This site on the target poses a mixed chemical problem. Arginine, lysine and histidine side chains crowd around a glycine-rich loop whose exposed backbone offers hydrogen bonds but little to grip, with a few nonpolar side chains and two acidic ones close by. A binder must balance charge, fill shallow nonpolar ground and reach the backbone. Structures and binding outcomes alike are computed here, not measured.

The target is the molybdopterin synthase sulfur carrier subunit from a Thermoprotei archaeon: MILKLVFVGGLRRVFGGGIEIKLGKKMKLRDLIEVLVKKNHRLAEVLDTNGPKPGYLLFINDVDYQVLSGMDTEIDDDDVLTLVPVNHGG

The binder is an antibody Fv, numbered sequentially along each chain. The starting parent sequence is: VH: EVKLEESGGGLVQPGGSMKLSCVASGFTHPPLSSNWVRQSPEKGLEWVAEIFTNPFEQGTHYAESVKGRFTISRDDSKSSVYLQMNNLRPEDTGIYYCTRIDDSNEDYWGQGTLVTVSA VL: DIVLTQSPASLAVSLGQRATISCRASESLNDDGLTYLNWFQQKPGQPPKLLIYSASKLDSGVPARFSGSGSGTDFSLNIHPMEEDDIAMYFCQQFVKYPVTFGGGTKLEIK

The predicted pose of the binder on its target:
Amino acid sequence: MILKLVFVGGLRRVFGGGIEIKLGKKMKLRDLIEVLVKKNHRLAEVLDTNGPKPGYLLFINDVDYQVLSGMDTEIDDDDVLTLVPVNHGG
Amino acid sequence: EVKLEESGGGLVQPGGSMKLSCVASGFTHPPLSSNWVRQSPEKGLEWVAEIFTNPFEQGTHYAESVKGRFTISRDDSKSSVYLQMNNLRPEDTGIYYCTRIDDSNEDYWGQGTLVTVSA
Amino acid sequence: DIVLTQSPASLAVSLGQRATISCRASESLNDDGLTYLNWFQQKPGQPPKLLIYSASKLDSGVPARFSGSGSGTDFSLNIHPMEEDDIAMYFCQQFVKYPVTFGGGTKLEIK
């Protein structure tokens, strides 16, 4: 039971397609982003505590996080987050 | 404390074969990818091969100059990456570095092992 | 293949002055909001060491006298003030496309 953060397009060359993290507890998306950036400093280039930076979309289990509870969306192990560049072709 | 150690270099005749090893020690983060990069006076730094090593990305990539002759591989139980080099040519001469990018995106290089291909 | 052209090939700088090294790419190194340009330092007898990633971000433990700038195809590495410890070869590298390629290097010396 592991949280997955999946990358699309050119982001795969930087982050190797994805990151796995064992959370051990539910946490809000805003708190998860702090955990992720501490684990991998380069994630600060695409994420911050206000969400994905301009130019990226963030999906949680294939649903845009803003349709859920935004930055207050609860994340748990087994969730799949996907980060997608807005200008990504295909 | 963390390090990559290459071994297996030496003198070999053209057309010969050689296998390089790279042993990782002291790492607490799993790798995302490992690479071989070589350096010579004539060509400078030249990327040779990459192997992805994480659950999201699998596969290998090679420089055109070595495709079909070189094979990158890994053995996770030995924390090792290998480069099998066949049909060696004088232009393959150089210092071969093992490199790693781990899952925190930290970049590491070994000290290198010299490969000399000469009659 | 993306060709990286470094200039100058050799540079001598007085202690305390500014060293500037250029890297020009044959194609844009930007993709999906990121810049795929690294700078490496190689001191005599040592392997290359990462200094700068994403064109301008300092790697952990790199002194603030190093800085990088540029985007697209034109990039610079600056060292100010120049110190004796900075005598080295400097290489740019791109990994936006395979094959990964390096610049030809710049030898930095004390004048």

In the starting model, VH Phe56 covers target Lys4 and the Gly17–Glu20 stretch, VH Glu57 and Asp103 form salt bridges with target Arg12 and Lys39, and VL residues surround target Gly10, Arg13 and Val14.

### Mutant 1: VH L32I + N105S

The VH L32I + N105S variant's engagement with the target likely intensifies, by a plain margin, and both substitutions enter the parent sequence. In CDR-H1, Ile32 keeps Leu32's nonpolar contact with target Phe15. In CDR-H3, the Asn105 side chain hydrogen-bonds to the backbone of target Val14 and lies against Asn40 and Arg42; Ser105 instead hydrogen-bonds to Asn40 and still touches Arg42. VH Phe56 also reaches target Val6. These small shifts do not clearly explain the gain.

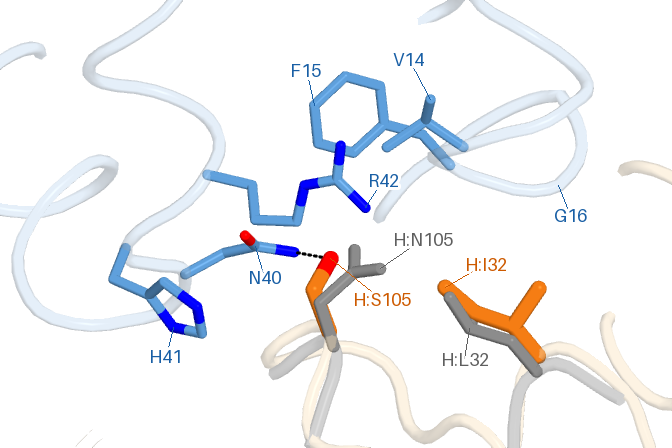
VH L32I and N105S near target Phe15, Asn40 and Arg42, with old side chains gray, new ones orange and target residues blue. In every panel, a dashed line is a polar contact in that particular model; a bond that most other predictions lack is treated as absent in the text.

### Mutant 2: VL D31S + Y98T

The VL D31S + Y98T substitution is predicted to reduce affinity for the target, plainly though not drastically, so neither change is kept. In CDR-L3, Tyr98 hydrogen-bonds to target Arg13 and packs against it; Thr98 only grazes that arginine. In CDR-L1, Asp31 has a marginal contact with target Gly10, which Ser31 loses. The smaller, non-aromatic Thr98 probably covers Arg13 less well, although the pair is not separated.

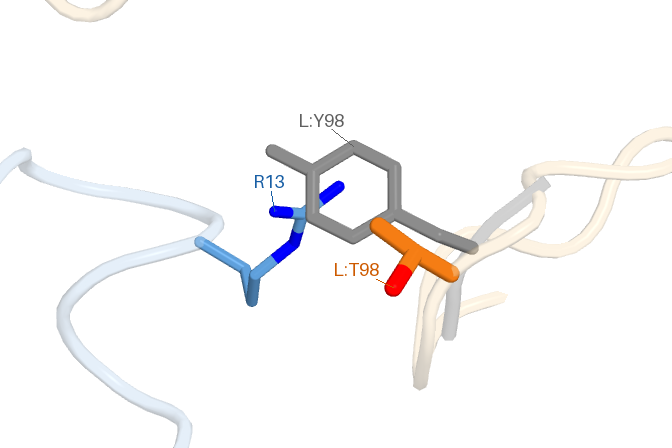
VL Y98T beside target Arg13.

### Mutant 3: VH I32P + P55K

Following VH I32P + P55K, predicted binding to the target is greatly reduced, and the parent sequence stands. Ile32 packs on target Phe15, while Pro55, in CDR-H2, lies at the edge of target Glu20. The model of the mutant settles on no reliable binding arrangement, so the new residues' contacts cannot be read. Proline's rigid ring may disturb CDR-H1, but the data do not assign the loss to either change.

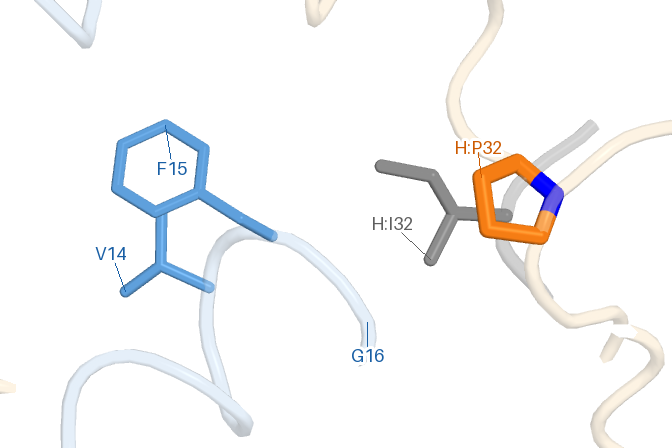
VH I32P laid onto the earlier design's pose, near target Val14, Phe15 and Gly16.

### Mutant 4: VL D32F + Y53W + Y98R

If VL D32F + Y53W + Y98R is engineered into this binder, the target is expected to find it a far looser partner; the parent sequence is unchanged. The Asp32 side chain hydrogen-bonds to the backbone of target Gly10 and to His88. Phe32 loses both bonds, keeping its own backbone's bond to Tyr56. Trp53 exchanges contact with target His41 for Glu45, and Arg98 has no stable contact. Like charges on Arg98 and target Arg13 plausibly contribute, but three changes are entangled.

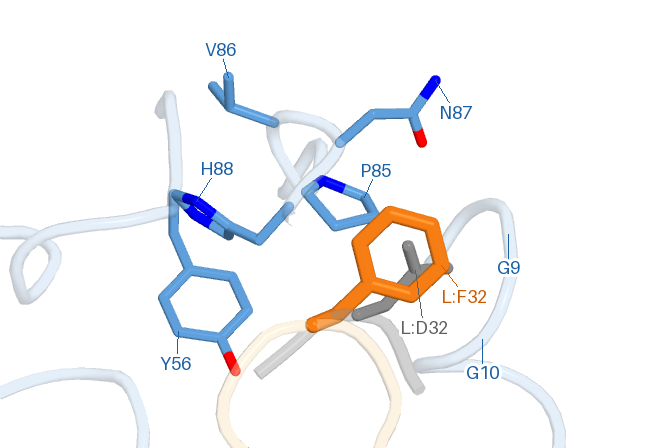
VL D32F near target Gly10, Tyr56, Pro85 and His88.

### Mutant 5: VH I32M + E57G + S104G

VH I32M + E57G + S104G is predicted to render the binder much less potent at binding the target, and none of the three is retained. Ile32 packs on target Phe15, Glu57 forms a salt bridge with Arg12, and Ser104 makes slight contact with Lys39, Asn40 and His41. No trustworthy complex emerges for the mutant. Gly57 cannot supply the negative charge facing Arg12, a likely but unisolated part of the loss.

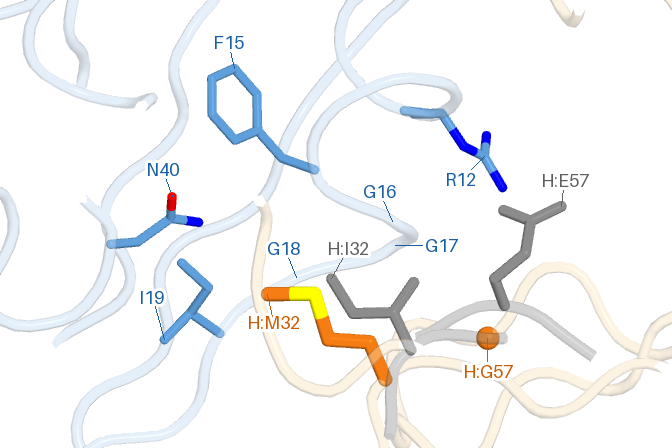
VH I32M and E57G near target Phe15 and Arg12.

### Mutant 6: VL K57Y + Y98D

The VL K57Y + Y98D variant's engagement with the target likely fades sharply, leaving the parent sequence in place. Lys57, in CDR-L2, lies against target Glu45; Tyr98 packs on and hydrogen-bonds to Arg13. The mutant's binding pose is too uncertain to interpret. Asp98 has a charge opposite to Arg13's, so charge alone does not account for the result; the lost aromatic surface may matter more.

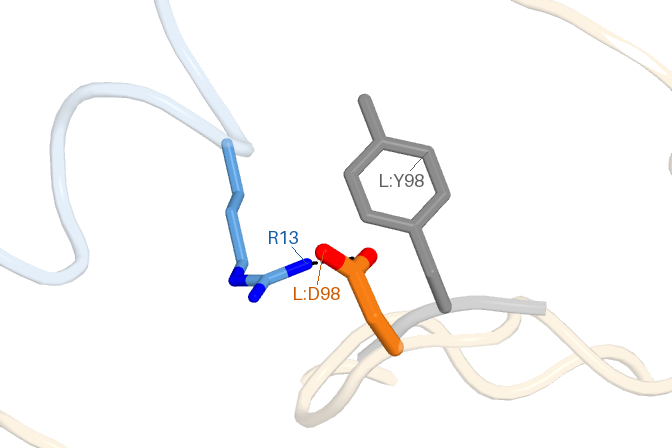
VL Y98D beside target Arg13.

### Mutant 7: VH F56S + VL Y53W

The VH F56S + VL Y53W substitution is predicted to reduce affinity for the target by a large margin, and it is not carried forward. Phe56 spans target Lys4, Val6 and Gly17 through Glu20, whereas Tyr53 rests on His41 and Arg42. The model gives no dependable placement for the mutant. Ser56 is far too small to cover the area beneath Phe56, a probable cause, though Y53W cannot be excluded.

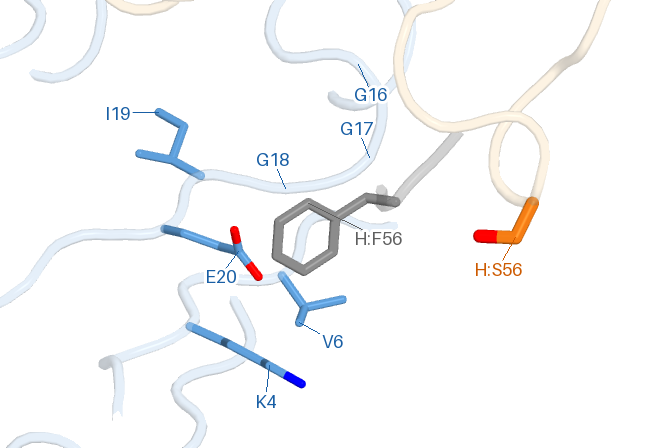
VH F56S laid onto the earlier design's pose, near target Lys4, Val6, Gly18 and Glu20.

### Mutant 8: VL F95H + Y98F

Following VL F95H + Y98F, predicted binding to the target is greatly reduced, so the parent sequence keeps both aromatic residues. Phe95 packs on target Arg13 and bonds to it through its own backbone; His95 makes only glancing contacts. Phe98 leaves Arg13 for Arg42. The whole pose shifts, and VH Ile32 loses Phe15. Phe98 lacks the hydroxyl of Tyr98, which may help explain the lost hold on Arg13.

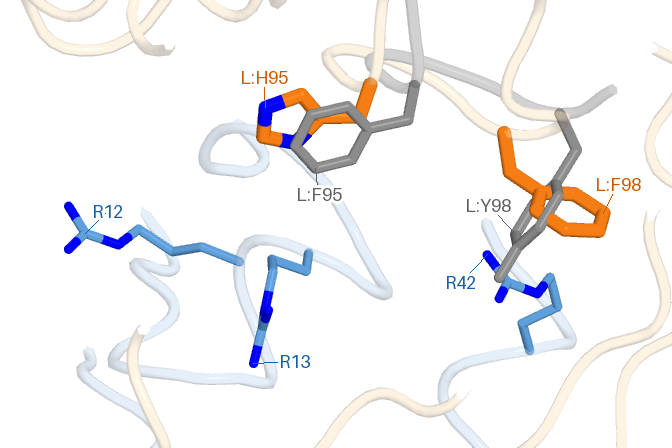
VL F95H and Y98F near target Arg13 and Arg42, with the old binder laid onto the new pose.

### Mutant 9: VH H29Q + S105L

If VH H29Q + S105L is engineered into this binder, the target is expected to find it a much looser partner, and the parent sequence remains. His29 only skims target Lys39, while Ser105 hydrogen-bonds to Asn40 and touches Arg42. The mutant has no pose that can be trusted. Leu105 is bulkier and cannot form the side-chain hydrogen bond, which makes it the more plausible source of trouble.

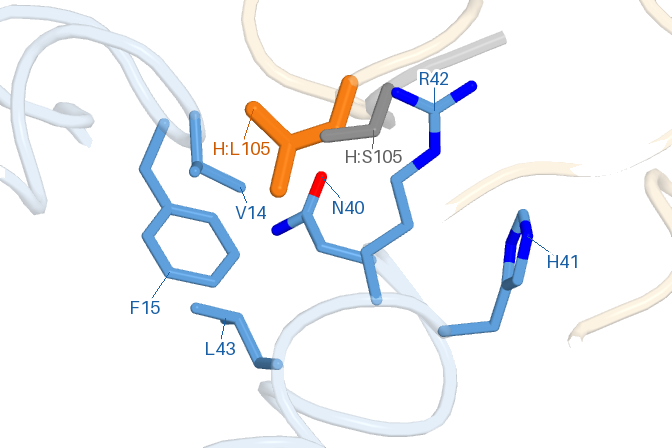
VH S105L near target Val14, Asn40 and Arg42.

### Mutant 10: VH D103F + S105T + VL D32N

VH D103F + S105T + VL D32N is predicted to render the binder far less potent at binding the target, and all three are dropped. VH Asp103 forms a salt bridge with target Lys39, Ser105 bonds to Asn40, and VL Asp32 bonds to the Gly10 backbone and His88. The mutant's arrangement is unresolved. Two negative charges disappear from a largely basic site, a reasonable suspect, but the three effects cannot be divided.

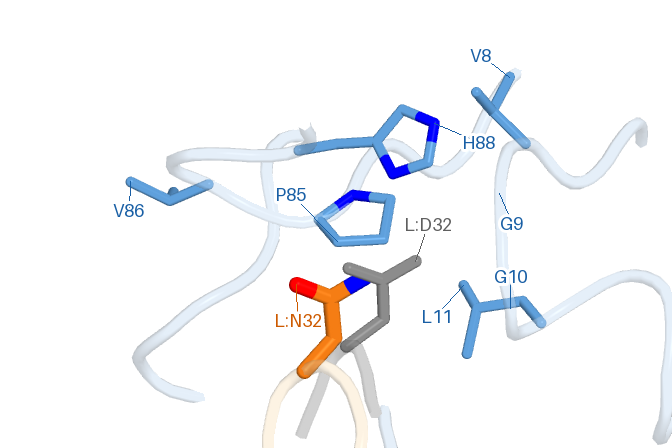
VL D32N laid onto the earlier design's pose, near target Gly10, Pro85 and His88.

### Mutant 11: VH F52Q + P55K + VL Y36L

The VH F52Q + P55K + VL Y36L variant's engagement with the target likely intensifies, again plainly, and all three substitutions join the parent sequence. Lys55 forms a salt bridge with target Glu20, where Pro55 has only a slight contact. Gln52 gives up Phe52's packing on Gly16, and Leu36 keeps Arg13 but loses Val14 and the hydrogen bond to the Gly10 backbone. The new charge pair probably helps offset these losses, though no single change earns the credit.

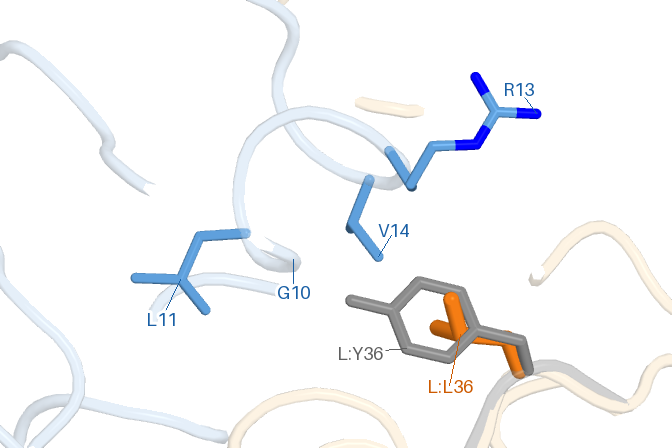
VL Y36L near target Gly10, Arg13 and Val14.

### Mutant 12: VH I32G + S105V + VL S54R

The VH I32G + S105V + VL S54R substitution is predicted to reduce affinity for the target severely, and the parent sequence is kept. Ile32 packs on target Phe15; Ser105 hydrogen-bonds to Asn40 and the Val14 backbone; VL Ser54 bonds to Arg42 and Glu45. None of the replacements can be placed with confidence. Val105 cannot make Ser105's side-chain hydrogen bonds, one likely contribution among three.

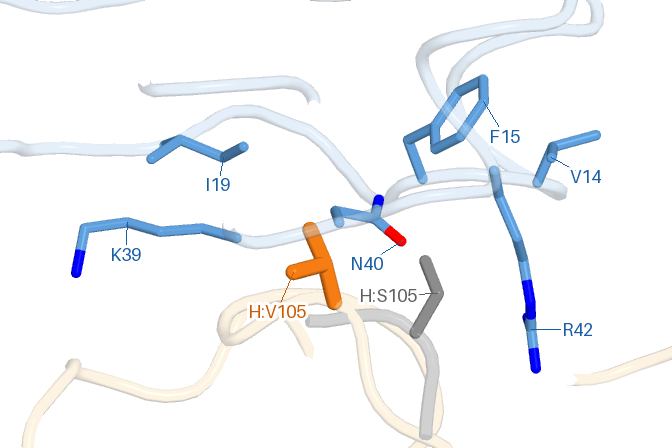
VH S105V near target Val14, Asn40 and Arg42.

### Mutant 13: VL L36Y + Y53I

Following VL L36Y + Y53I, predicted binding to the target is greatly reduced, and Leu36 and Tyr53 stay. Leu36 packs on target Arg13, while Tyr53 hydrogen-bonds to His41 and covers Arg42. The mutant yields no secure pose. Tyr36 was present in earlier parent sequences, so suspicion leans towards Ile53, which lacks both aromatic ring and hydroxyl; the pair still leaves this unproven.

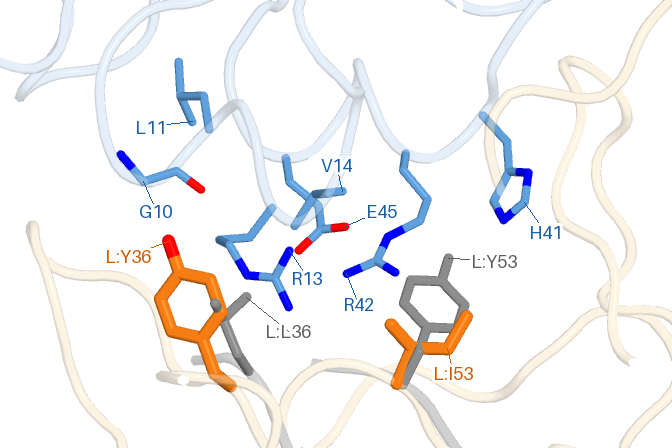
VL L36Y and Y53I laid onto the earlier design's pose, near target Arg13, His41 and Arg42.

### Mutant 14: VH S105N + VL L36F

If VH S105N + VL L36F is engineered into this binder, the target is expected to find it an essentially unchanged partner, so the parent sequence is not replaced. Asn105 retains the hydrogen bond to the Val14 backbone and packs on target Asn40 and Arg42, but loses Ser105's bond to Asn40. Phe36 extends Leu36's contact with Arg13 to Gly10 and Val14. Gains and losses appear to balance.

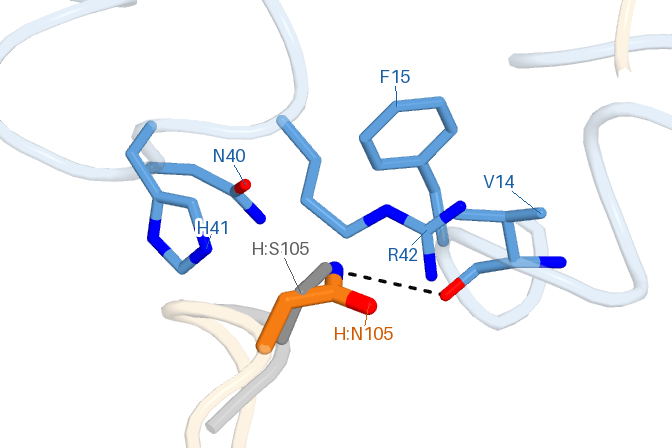
VH S105N near target Val14, Asn40 and Arg42.

### Mutant 15: VH P31I + VL L29A + V100I

VH P31I + VL L29A + V100I is predicted to render the binder neither more nor less potent at binding the target, and the parent sequence continues unaltered. Neither VH residue 31 nor VL residue 29 has a stable target contact before or after the change. Val100 and Ile100 both just reach target Arg13. With so little of the interface involved, a flat result is unsurprising.

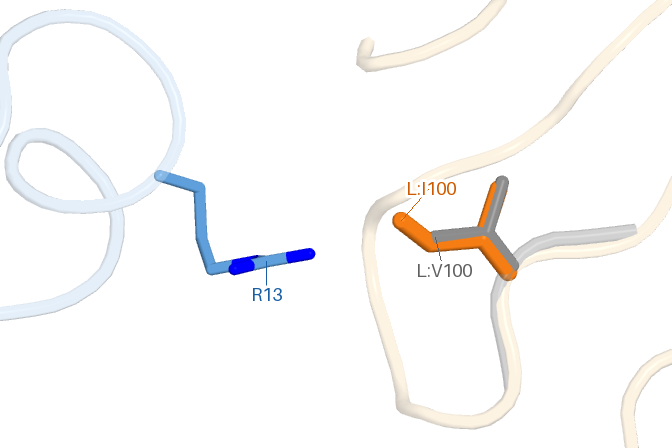
VL V100I near target Arg13.

### Mutant 16: VH E57Y + S105E

The VH E57Y + S105E variant's engagement with the target likely fades by a large margin, and neither change is adopted. Glu57 packs on target Arg12 and forms a salt bridge with it; Ser105 bonds to Asn40 and the Val14 backbone. The mutant's pose is not reliable enough to show new contacts. Tyr57 removes the charge opposite Arg12, a probable handicap, while the share due to Glu105 remains unknown.

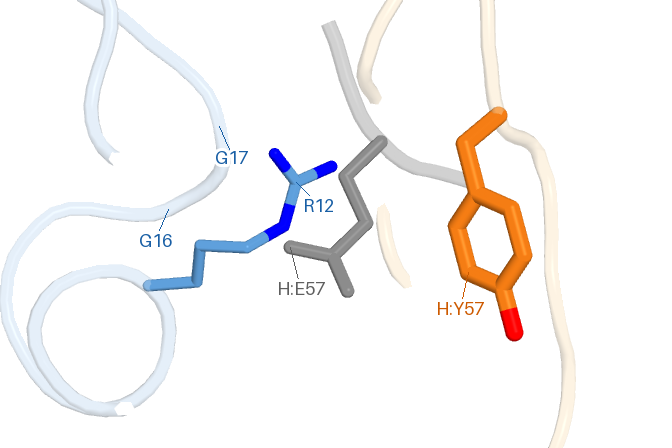
VH E57Y laid onto the earlier design's pose, near target Arg12, Gly16 and Gly17.

### Mutant 17: VL G33A + Y98D

The VL G33A + Y98D substitution is predicted to reduce affinity for the target strongly, so the parent sequence retains Gly33 and Tyr98. Here the new contacts are visible: Ala33 packs on target Tyr56, and Asp98 forms a salt bridge with Arg13. Yet VL Asp32 loses the Gly10 backbone, and VH Asp103 loses its backbone bond to Asn40. The salt bridge evidently does not compensate, perhaps because Asp98 lacks tyrosine's aromatic surface.

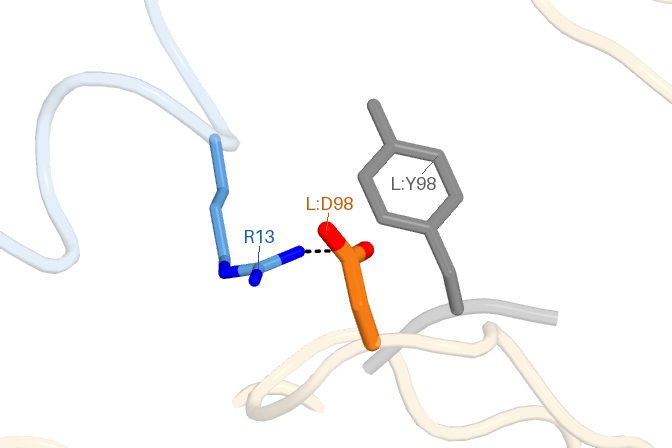
VL Y98D beside target Arg13.

### The resulting design and what the target wants

The best design overall carries VH L32I, F52Q, P55K and N105S with VL Y36L, and is predicted to bind far better than the starting sequence: VH: EVKLEESGGGLVQPGGSMKLSCVASGFTHPPISSNWVRQSPEKGLEWVAEIQTNKFEQGTHYAESVKGRFTISRDDSKSSVYLQMNNLRPEDTGIYYCTRIDDSSEDYWGQGTLVTVSA VL: DIVLTQSPASLAVSLGQRATISCRASESLNDDGLTLLNWFQQKPGQPPKLLIYSASKLDSGVPARFSGSGSGTDFSLNIHPMEEDDIAMYFCQQFVKYPVTFGGGTKLEIK

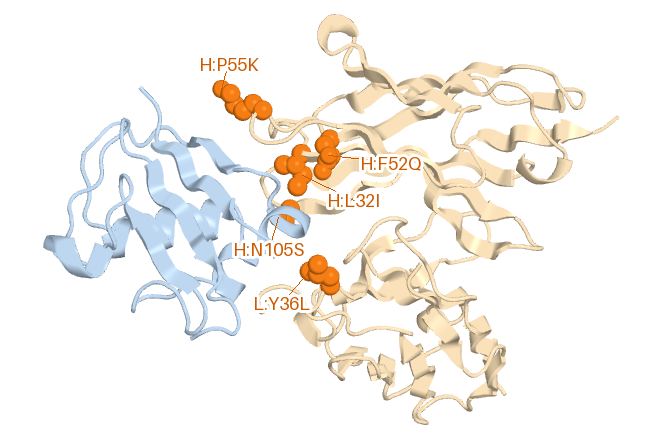
The whole final complex, with the target pale blue, the binder pale orange and the side chains changed from the start as orange spheres.

The predictions favor a binder that meets this basic surface with acids at its edges and aromatic residues at its centre. VH Glu57 faces target Arg12 and VH Asp103 faces Lys39; every mutant that removes either charge fares much worse, always alongside other changes. VL Asp32 serves the Gly10 backbone, and neither Phe nor Asn is tolerated there in the combinations tried. Lysine suits VH position 55, opposite Glu20, in the improved design.

VL Tyr98 is the most consistent lesson. Thr, Arg, Asp and Phe all accompany losses, which suggests that Arg13 wants an aromatic ring and a hydroxyl together. VL Phe95 and Tyr53 and VH Phe56 also appear best left aromatic, although their replacements were never tested alone.

At VH position 32, a branched nonpolar side chain, Ile or Leu, suits target Phe15; Pro, Met and Gly all appear in failing combinations. VH position 105 favors a small polar residue: Ser and Asn both serve, whereas Leu, Val, Glu and even Thr occur only in weaker mutants. VL position 36 is more forgiving, accepting Leu or Phe.

The predictions therefore advise against stripping acids from the rim, placing positive charge against Arg13, or trading the central aromatic residues for small ones. Positions without stable contacts, such as VH 31 and VL 29, offer little to gain.